The target is a DUF3310 domain-containing protein from Mycolicibacter.

Target sequence: MSADMVNHPPHYGSHPSGIECIEITELCSFTLGNAIKYIWRAWDKGNLDEDLDKARWYLRRTAANGCASAPPFKAQQLLITAVTSDGNGRRAGLLSLIRIGRPLAASDLITDMIGNDR

Starting nanobody (VHH), numbered sequentially along the chain: QVQLVESGGGLVQAGDSLRLSCAASGRTSSIYLMGWFRQAPGKERERVASIIPSVNFTDYADSVKGRFTISRDNAKRTLYLQMNTLKPEDTAVYYCAAETTSLVLYWGQGTQVTVSS

Predicted complex (target, then binder):
Amino acid sequence: MSADMVNHPPHYGSHPSGIECIEITELCSFTLGNAIKYIWRAWDKGNLDEDLDKARWYLRRTAANGCASAPPFKAQQLLITAVTSDGNGRRAGLLSLIRIGRPLAASDLITDMIGNDR
Amino acid sequence: QVQLVESGGGLVQAGDSLRLSCAASGRTSSIYLMGWFRQAPGKERERVASIIPSVNFTDYADSVKGRFTISRDNAKRTLYLQMNTLKPEDTAVYYCAAETTSLVLYWGQGTQVTVSS
């Protein structure tokens, strides 16, 4: 199967697309990459609310920094593949909002899912 | 090689409802994202609503949230925009758009919506 089984043990939930999170986040700004990372893993480890809360913080930071609102083109292509293969509609929705440059809309969707900040 | 044809536009009064349709034909299997855009005279084209058909995820511009609903009938390959509580500010040409997994963007010809006060 994959040559990466030794370095990526099965207890990490792989994305249905076969794409690894790092392939996307390494192309992104620090804050946007972290937001994607926490969304990517949120359903995998039983830490959903905590991971989405962290993603929301990074999405708000991305919007506040004046950074490019959308990921670079190559990251956008990988995100399209991830979104179209994802049976998890909430994760796909969050990733799609990020792809089209809507980090605050993604932050608002997280609030709808897990409630307001403390 | 996707063709999009909008219909359902017209002249209505403030507070009325209107339903736009967009029929998609051609090689539609690669479409991953569809949406409605609008352009008022003297303004830039703006996104109104979008949908990811494979997961039925929808998103709306703030100006239309709670009033407009995007939906899709997969069997008929038709995209809809239900527009409720219309305002004069909603007056525009409305365009259907589809983006493929190859990042090719297709547009319809547009349908005029005019909301009188």
């Amino acid at each position: 199967m994959s040559a990466d089984m030794v370095n990526h043990p099965p207890h990490y939930g792989s994305h249905p697309s076969g794409i690894e999170c790092i392939e996307i986040t390494e192309l992104c700004s620090f804050t946007l990459g972290n937001a994607i990372k926490y969304i990517w893993r949120a359903w995998d480890k039983g830490n959903l609310d905590e991971d989405l809360d962290k993603a929301r913080w990074y999405l708000r930071r991305t919007a506040a920094n004046g950074c490019a609102s959308a990921p670079p083109f190559k990251a956008q292509q990988l995100l399209i593949t991830a979104v179209t293969s994802d049976g998890n509609g909430r994760r796909a929705g969050l990733l799609s909002l990020i792809r089209i440059g809507r980090p605050l809309a993604a932050s608002d969707l997280i609030t709808d899912m897990i409630g307001n900040d403390r | 090689q996707v063709q999009l044809v909008e219909s359902g536009g017209g002249l209505v009064q403030a507070g009325d409802s209107l339903r736009l349709s967009c029929a998609a034909s051609g090689r539609t299997s690669s479409i991953y994202l569809m949406g409605w855009f609008r352009q008022a005279p003297g303004k830039e084209r703006e996104r109104v609503a979008s949908i990811i058909p494979s997961v039925n995820f929808t998103d709306y511009a703030d100006s239309v949230k709670g009033r407009f609903t995007i939906s899709r009938d997969n069997a008929k390959r038709t995209l809809y925009l239900q527009m409720n509580t219309l305002k004069p500010e909603d007056t525009a040409v409305y365009y259907c758009a589809a983006e493929t997994t190859s990042l090719v963007l297709y547009w319809g010809q547009g349908t005029q919506v005019t909301v009188s006060s």

All structures and outcomes here are computed, so each verdict reflects a prediction about the interface and not a laboratory measurement.

The first step is L103S in the binder's CDR3, where the leucine rests against target F73, Q77 and I80. The predicted effect is negative. The variant cannot be placed on the target with confidence, probably because a small, polar serine cannot cover this largely hydrophobic stretch of helix.

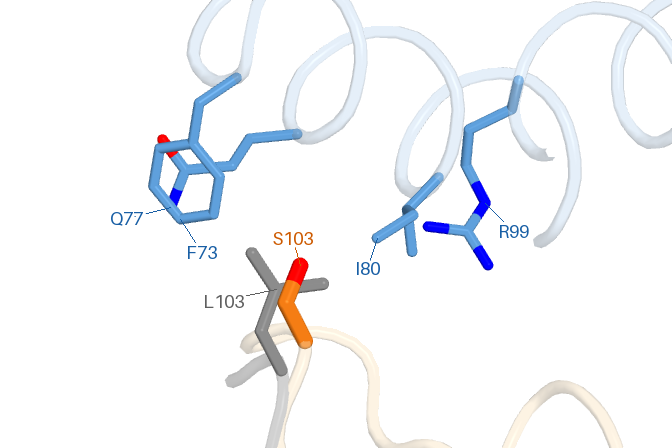
L103S beside target F73, Q77 and I80, with the old side chain in gray, the new one in orange and target residues in blue. The close-ups each come from a single predicted structure, whose polar contacts are dashed; some don't hold up in repeat predictions, and the text doesn't count them.

D59N alters a CDR2 aspartate that touches target L97 and forms a salt bridge with target R102. Relative to the starting design, it is predicted to be damaging, and no reliable binding arrangement emerges. Asparagine keeps nearly the same shape without the charge, which suggests that the attraction to the arginine matters.

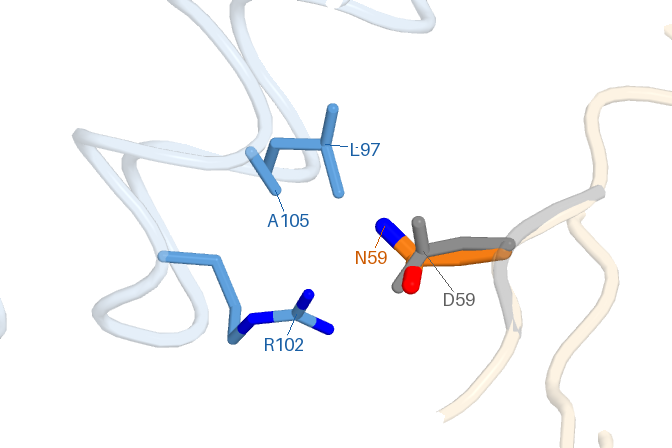
D59N, overlaid on the earlier design's pose, near target L97, R102 and A105.

In CDR3, T101V replaces a threonine that only grazes target I80 and T84. The mutation has a negative predicted effect and leaves the binder's placement uncertain. Valine swaps a hydroxyl for a methyl group, and the threonine's faint contacts do not explain why that should hurt.

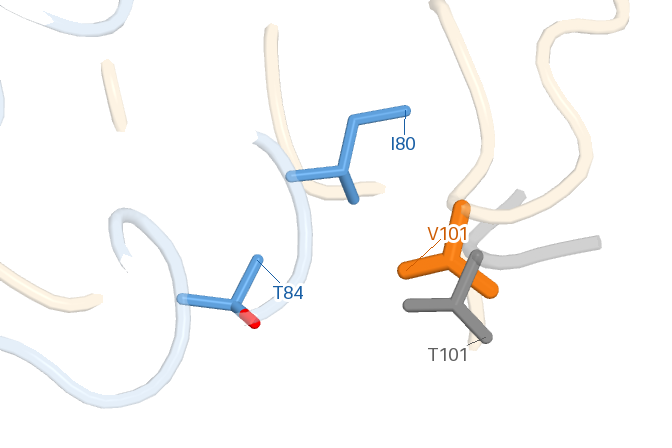
T101V with target I80 and T84.

The next step, F57I, changes a CDR2 phenylalanine lying against target G93, L97 and L109. It is predicted to be advantageous and becomes part of the best design so far. Isoleucine keeps the contacts with G93 and L97 but no longer reaches L109.

Other contacts shift too. Binder Y32 gains target V83 and moves its hydrogen bond from target R99 to S96, while binder L33 meets target I100. Binder I52 and V55 lose target V83 and A92, respectively. A smaller side chain that is still hydrophobic may let the loops settle more favorably on the helices.

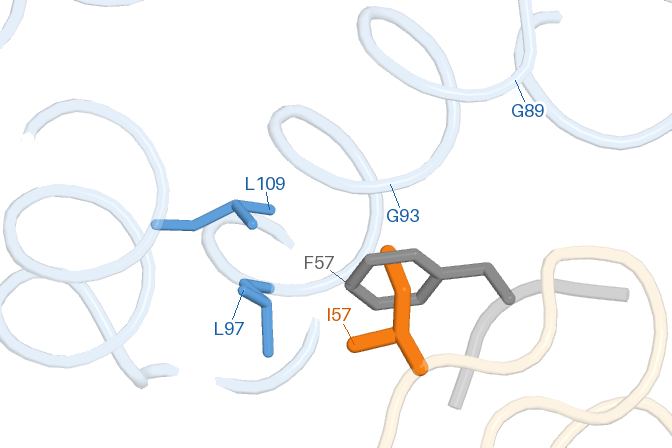
F57I among target G89, G93, L97 and L109.

With F57I carried forward, D59W puts tryptophan in place of the aspartate paired with target R102. The predicted effect is negative. No dependable model of the complex results, and the likely reading is that a bulky neutral ring cannot stand in for the salt bridge.

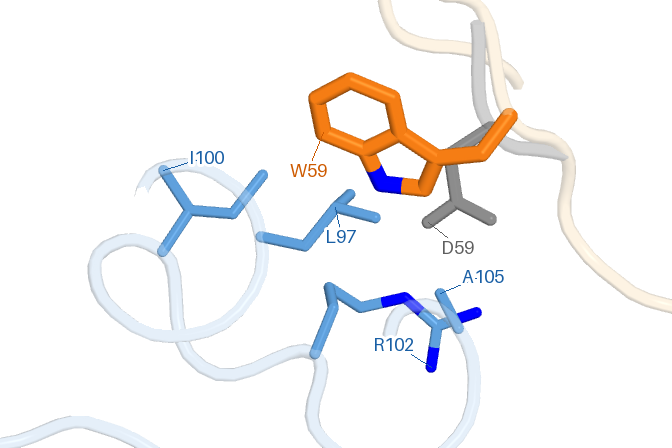
D59W, superimposed on the earlier design's pose, with target L97, I100, R102 and A105.

I52V shortens a CDR2 isoleucine that sits against target S96. This is predicted to be severely damaging, with the binder's position no longer well defined. Only one carbon is removed, so the isoleucine may fill a closely fitted space or help hold the loop in shape.

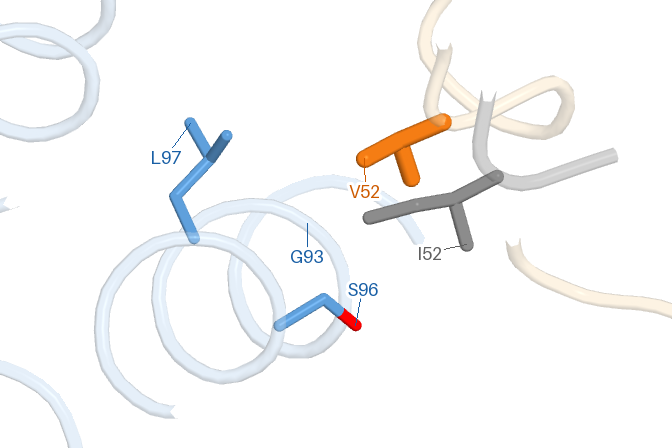
I52V next to target G93, S96 and L97.

S50N/I57G combines two CDR2 mutations. Binder S50 brushes target I100, and binder I57 covers target G93 and L97. Together they have a strongly negative predicted effect, and the variant finds no convincing fit. Glycine removes a hydrophobic side chain and may loosen the loop, though its share cannot be separated from that of the asparagine.

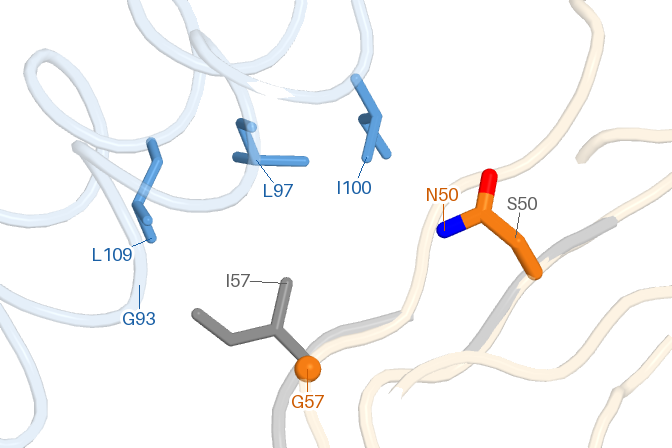
S50N/I57G, laid onto the earlier design's pose, near target G93, L97, I100 and L109.

Y32L/D59E involves both CDR1 and CDR2. The tyrosine lies across target I80, V83, T84 and S96 and hydrogen bonds to that serine, while the aspartate pairs with target R102. The combination is predicted to be highly damaging, and its modelled placement is unreliable. Leucine cannot make the tyrosine's hydrogen bond, and glutamate keeps the charge but holds it farther out. Either change, or both, could be responsible.

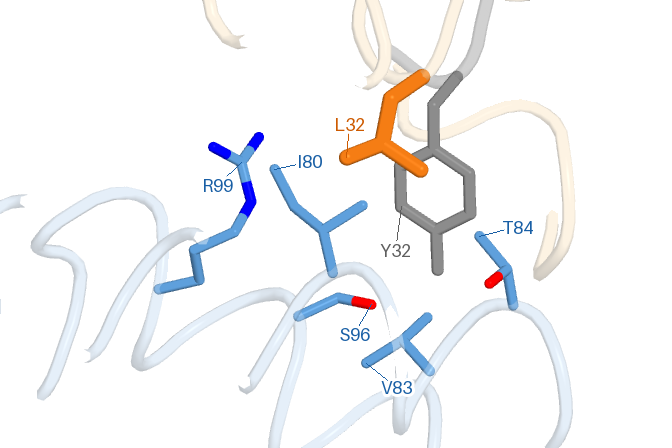
Y32L, from the Y32L/D59E pair, with target I80, V83, T84 and S96.

V55L lengthens a CDR2 valine that contacts target G89. Its predicted effect is strongly positive, and it joins F57I in the best design so far. The leucine rests on target A92 instead of G89, and binder I52 loses its contact with target S96. The longer side chain probably makes a better hydrophobic fit against the alanine's methyl group. A design can therefore improve through a change in which residues meet, without touching more of them.

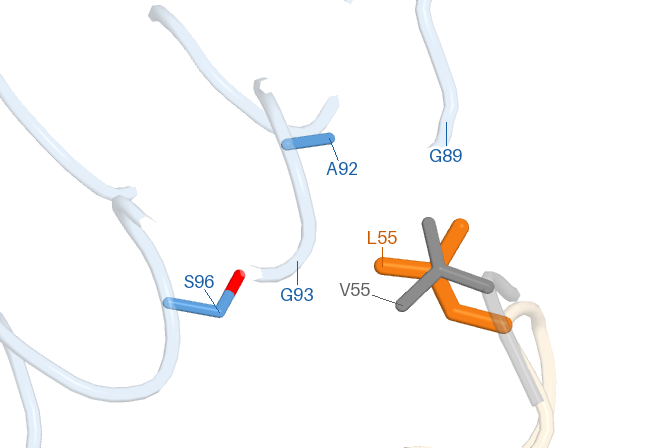
V55L alongside target G89, A92, G93 and S96.

At the same position, L55T exchanges the leucine on target A92 for threonine. The prediction is strongly negative, with no trustworthy arrangement of the two proteins. Threonine is about as short as valine and more polar, so it plausibly lacks both the reach and the nonpolar surface that suit this spot.

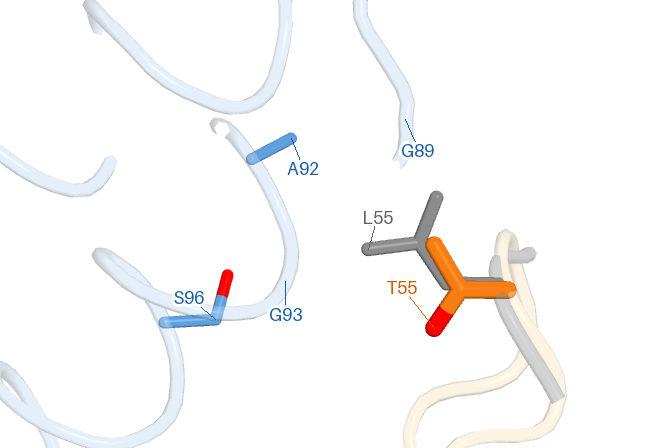
L55T, overlaid on the earlier design's pose, beside target G89, A92, G93 and S96.

L33W/S50I enlarges two binder residues near target I100: L33 in CDR1 leans on it, and S50 just reaches it. This step is predicted to be very damaging. The complex becomes uncertain, possibly because the added bulk crowds I100, but the pair does not reveal how much each mutation contributes.

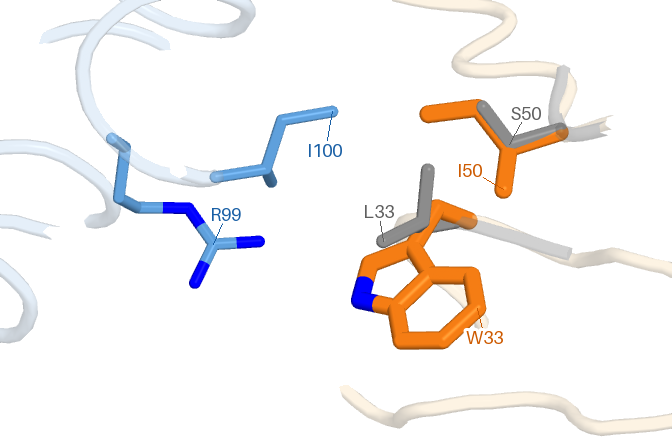
L33W/S50I, superimposed on the earlier design's pose, with target R99 and I100.

L33F changes that same leucine on target I100 and leaves binder S50 alone. Here too the predicted effect is strongly negative, and the binder has no clear placement. As a single mutation, it gives more direct grounds for inferring that a rigid aromatic ring fits poorly where leucine sits.

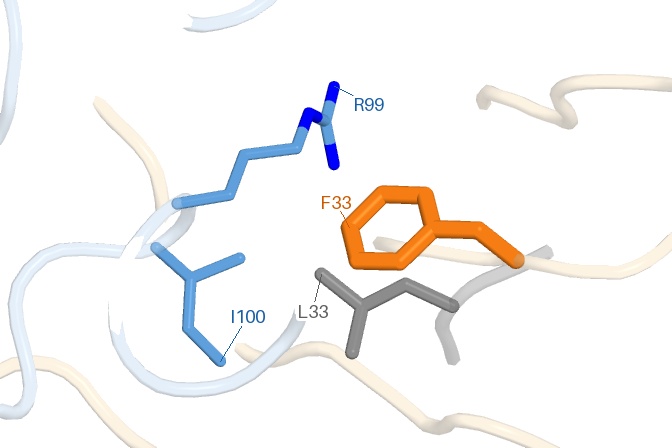
L33F near target R99 and I100.

T101A/L103T returns to CDR3, where T101 lightly touches target I80 and T84, and L103 nestles against target F73, Q76, Q77 and I80. The pair is predicted to be severely damaging. Binder A101 only skims I80, binder T103 only skims F73, and binder L33 loses target I100. Thinner hydrophobic packing at position 103 is a plausible cause, although the alanine may also contribute.

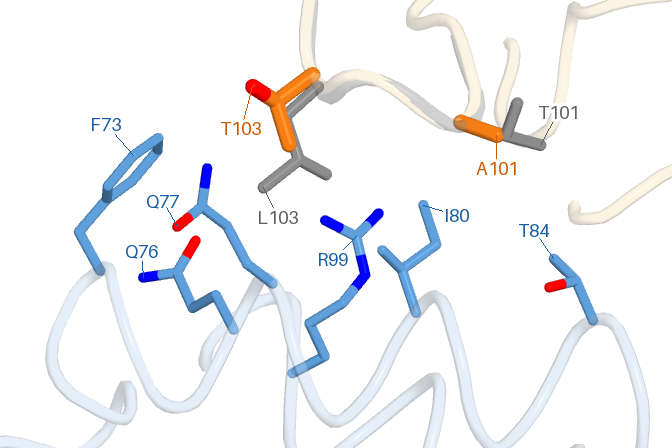
T101A/L103T with target F73, Q76, Q77, I80 and T84.

I57N places an amide where the binder's isoleucine meets target G93 and L97. A large negative effect is predicted, and the new contacts cannot be modelled reliably. Asparagine is broadly similar in size but polar, so it is probably a poor partner for a surface formed by glycine and leucine.

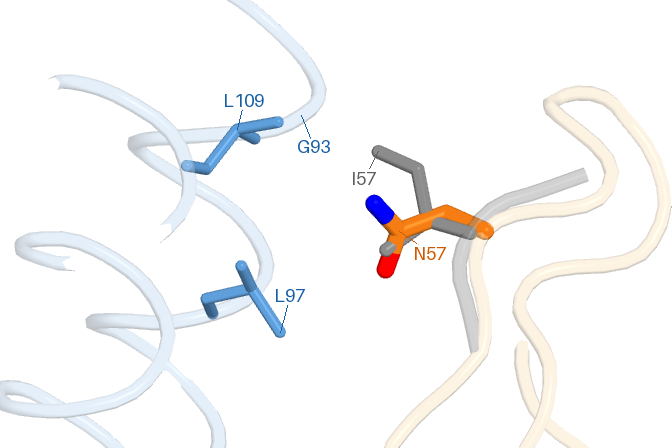
I57N, laid onto the earlier design's pose, next to target G93, L97 and L109.

S30N/L55V changes a CDR1 serine with no consistent target contact, along with the leucine resting on target A92. The predicted effect is strongly negative. Binder N30 makes no lasting contact either, while V55 returns to target G89 and binder I52 regains target S96. Apart from S30N, this is the design that preceded V55L, so that earlier comparison points to the loss of leucine as the likely cause.

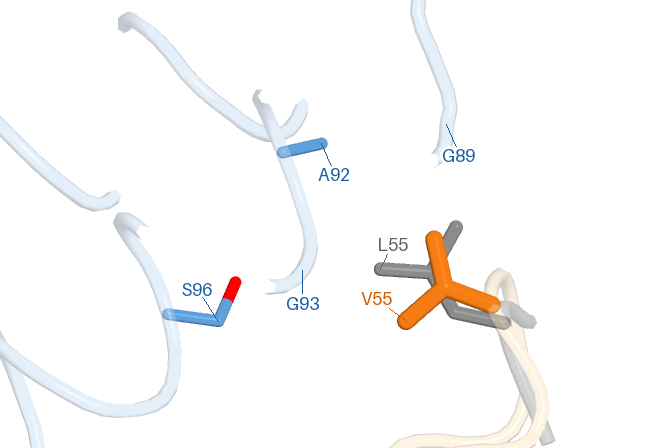
L55V, from the S30N/L55V pair, among target G89, A92, G93 and S96.

L55Y replaces the leucine on target A92 with a larger, aromatic residue. It is predicted to be highly damaging. Yet the tyrosine touches target G89 and A92 and hydrogen bonds to the backbone of target V83, and binder Y32 gains packing against target S96. These contacts do not explain the loss. The ring may be awkward to accommodate, and an added hydrogen bond is no guarantee of a better design.

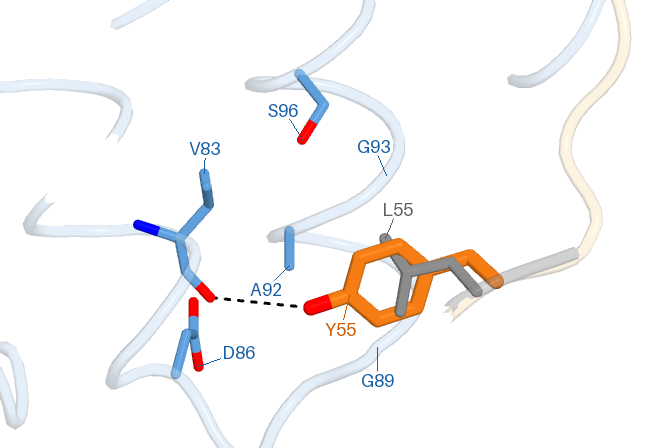
L55Y with target V83, D86, G89 and A92.

L103S is now tried in the design carrying F57I/V55L, where the leucine contacts target F73, Q76, Q77 and I80. In this setting the predicted effect is strongly negative. Serine makes only glancing contact with target Q77, I80 and R99, which supports the inference that this patch needs a sizeable nonpolar side chain.

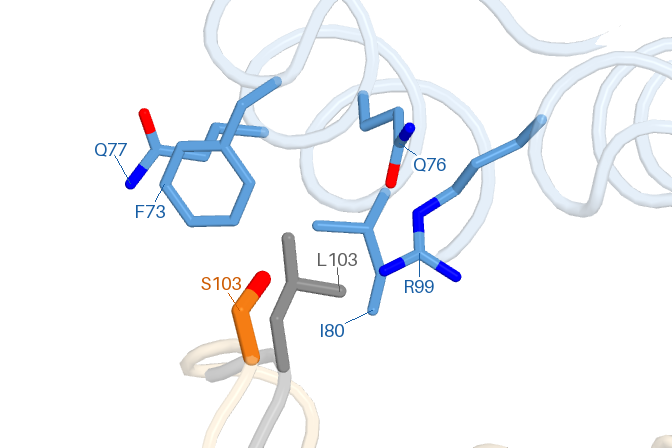
L103S beside target F73, Q76, Q77, I80 and R99.

S50L/L103I replaces the serine at the edge of target I100 and the leucine on target F73, Q76, Q77 and I80. The pair is predicted to be advantageous, and both mutations enter the best design so far. Binder L50 still only brushes I100, and I103 meets the same target residues as the leucine did, so the contacts offer no clear explanation. A subtle gain in fit or loop support is possible, but neither mutation can be credited alone.

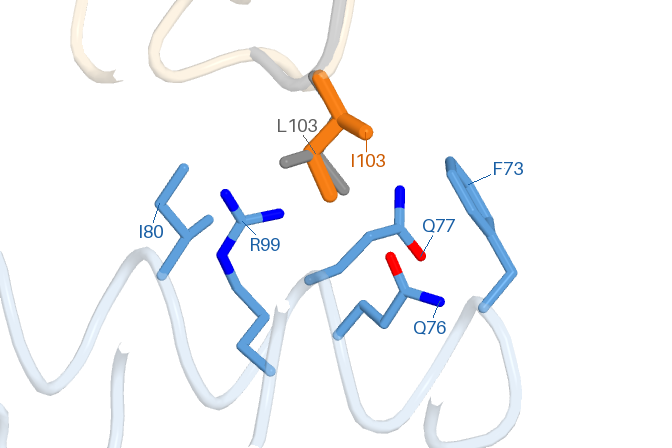
L103I, from the S50L/L103I pair, with target F73, Q76, Q77 and I80.

E99F substitutes phenylalanine for the binder's CDR3 glutamate, which forms a salt bridge with the target's R99. This is predicted to be very damaging, and no credible placement is found. Although aromatic rings can stack against arginine, the ring here apparently cannot make up for the lost charge pairing.

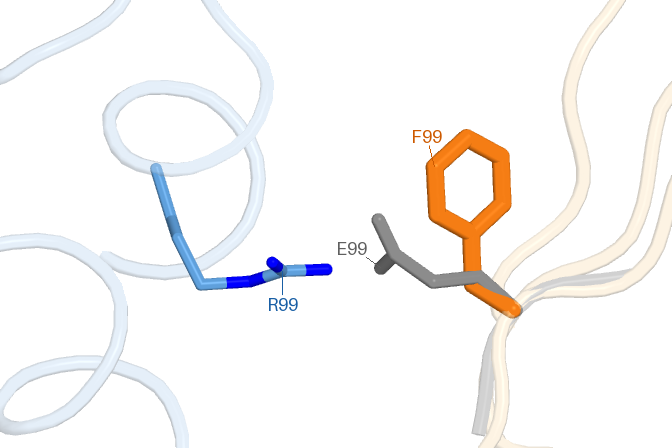
Binder mutation E99F, overlaid on the earlier design's pose, next to target R99.

The best design overall carries S50L/V55L/F57I/L103I. Relative to the starting nanobody, the combined predicted effect is strongly positive, and the interface is modelled with confidence.

Final sequence: QVQLVESGGGLVQAGDSLRLSCAASGRTSSIYLMGWFRQAPGKERERVALIIPSLNITDYADSVKGRFTISRDNAKRTLYLQMNTLKPEDTAVYYCAAETTSIVLYWGQGTQVTVSS

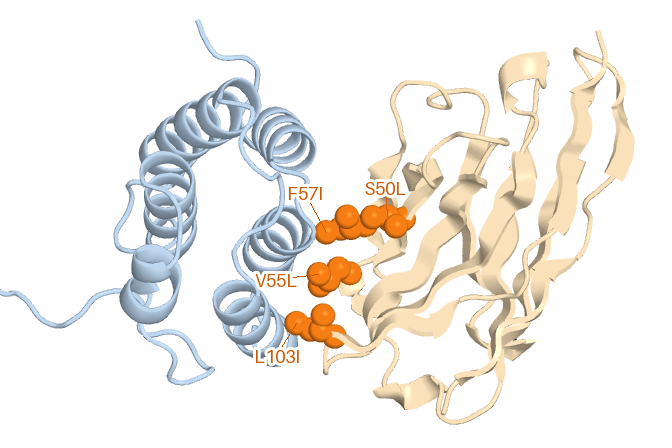
The whole final complex, with the target in pale blue, the binder in pale orange and the side chains that differ from the start as orange spheres.

Against this target, the predictions favor medium-sized aliphatic side chains laid along its helices: leucine at binder position 55 against target A92, isoleucine at 57 against target G93 and L97, and isoleucine or leucine at 103 against target F73, Q76, Q77 and I80. They also favor keeping binder L33 on target I100, and isoleucine over valine at 52. Binder Y32 spans target I80, V83 and T84 and hydrogen bonds to target S96. Both that tyrosine and the leucine at 50 belong to the best design, though neither position is tested alone.

Alongside this packing, the predictions favor acidic partners for the target's arginines, with binder D59 facing target R102 and binder E99 facing target R99. They argue against removing either charge, against small or polar residues at 55, 57 and 103, and against aromatic rings at 33, 55 and 57. At the hydrophobic positions, a closely matched size and shape appears to count for more than added bulk.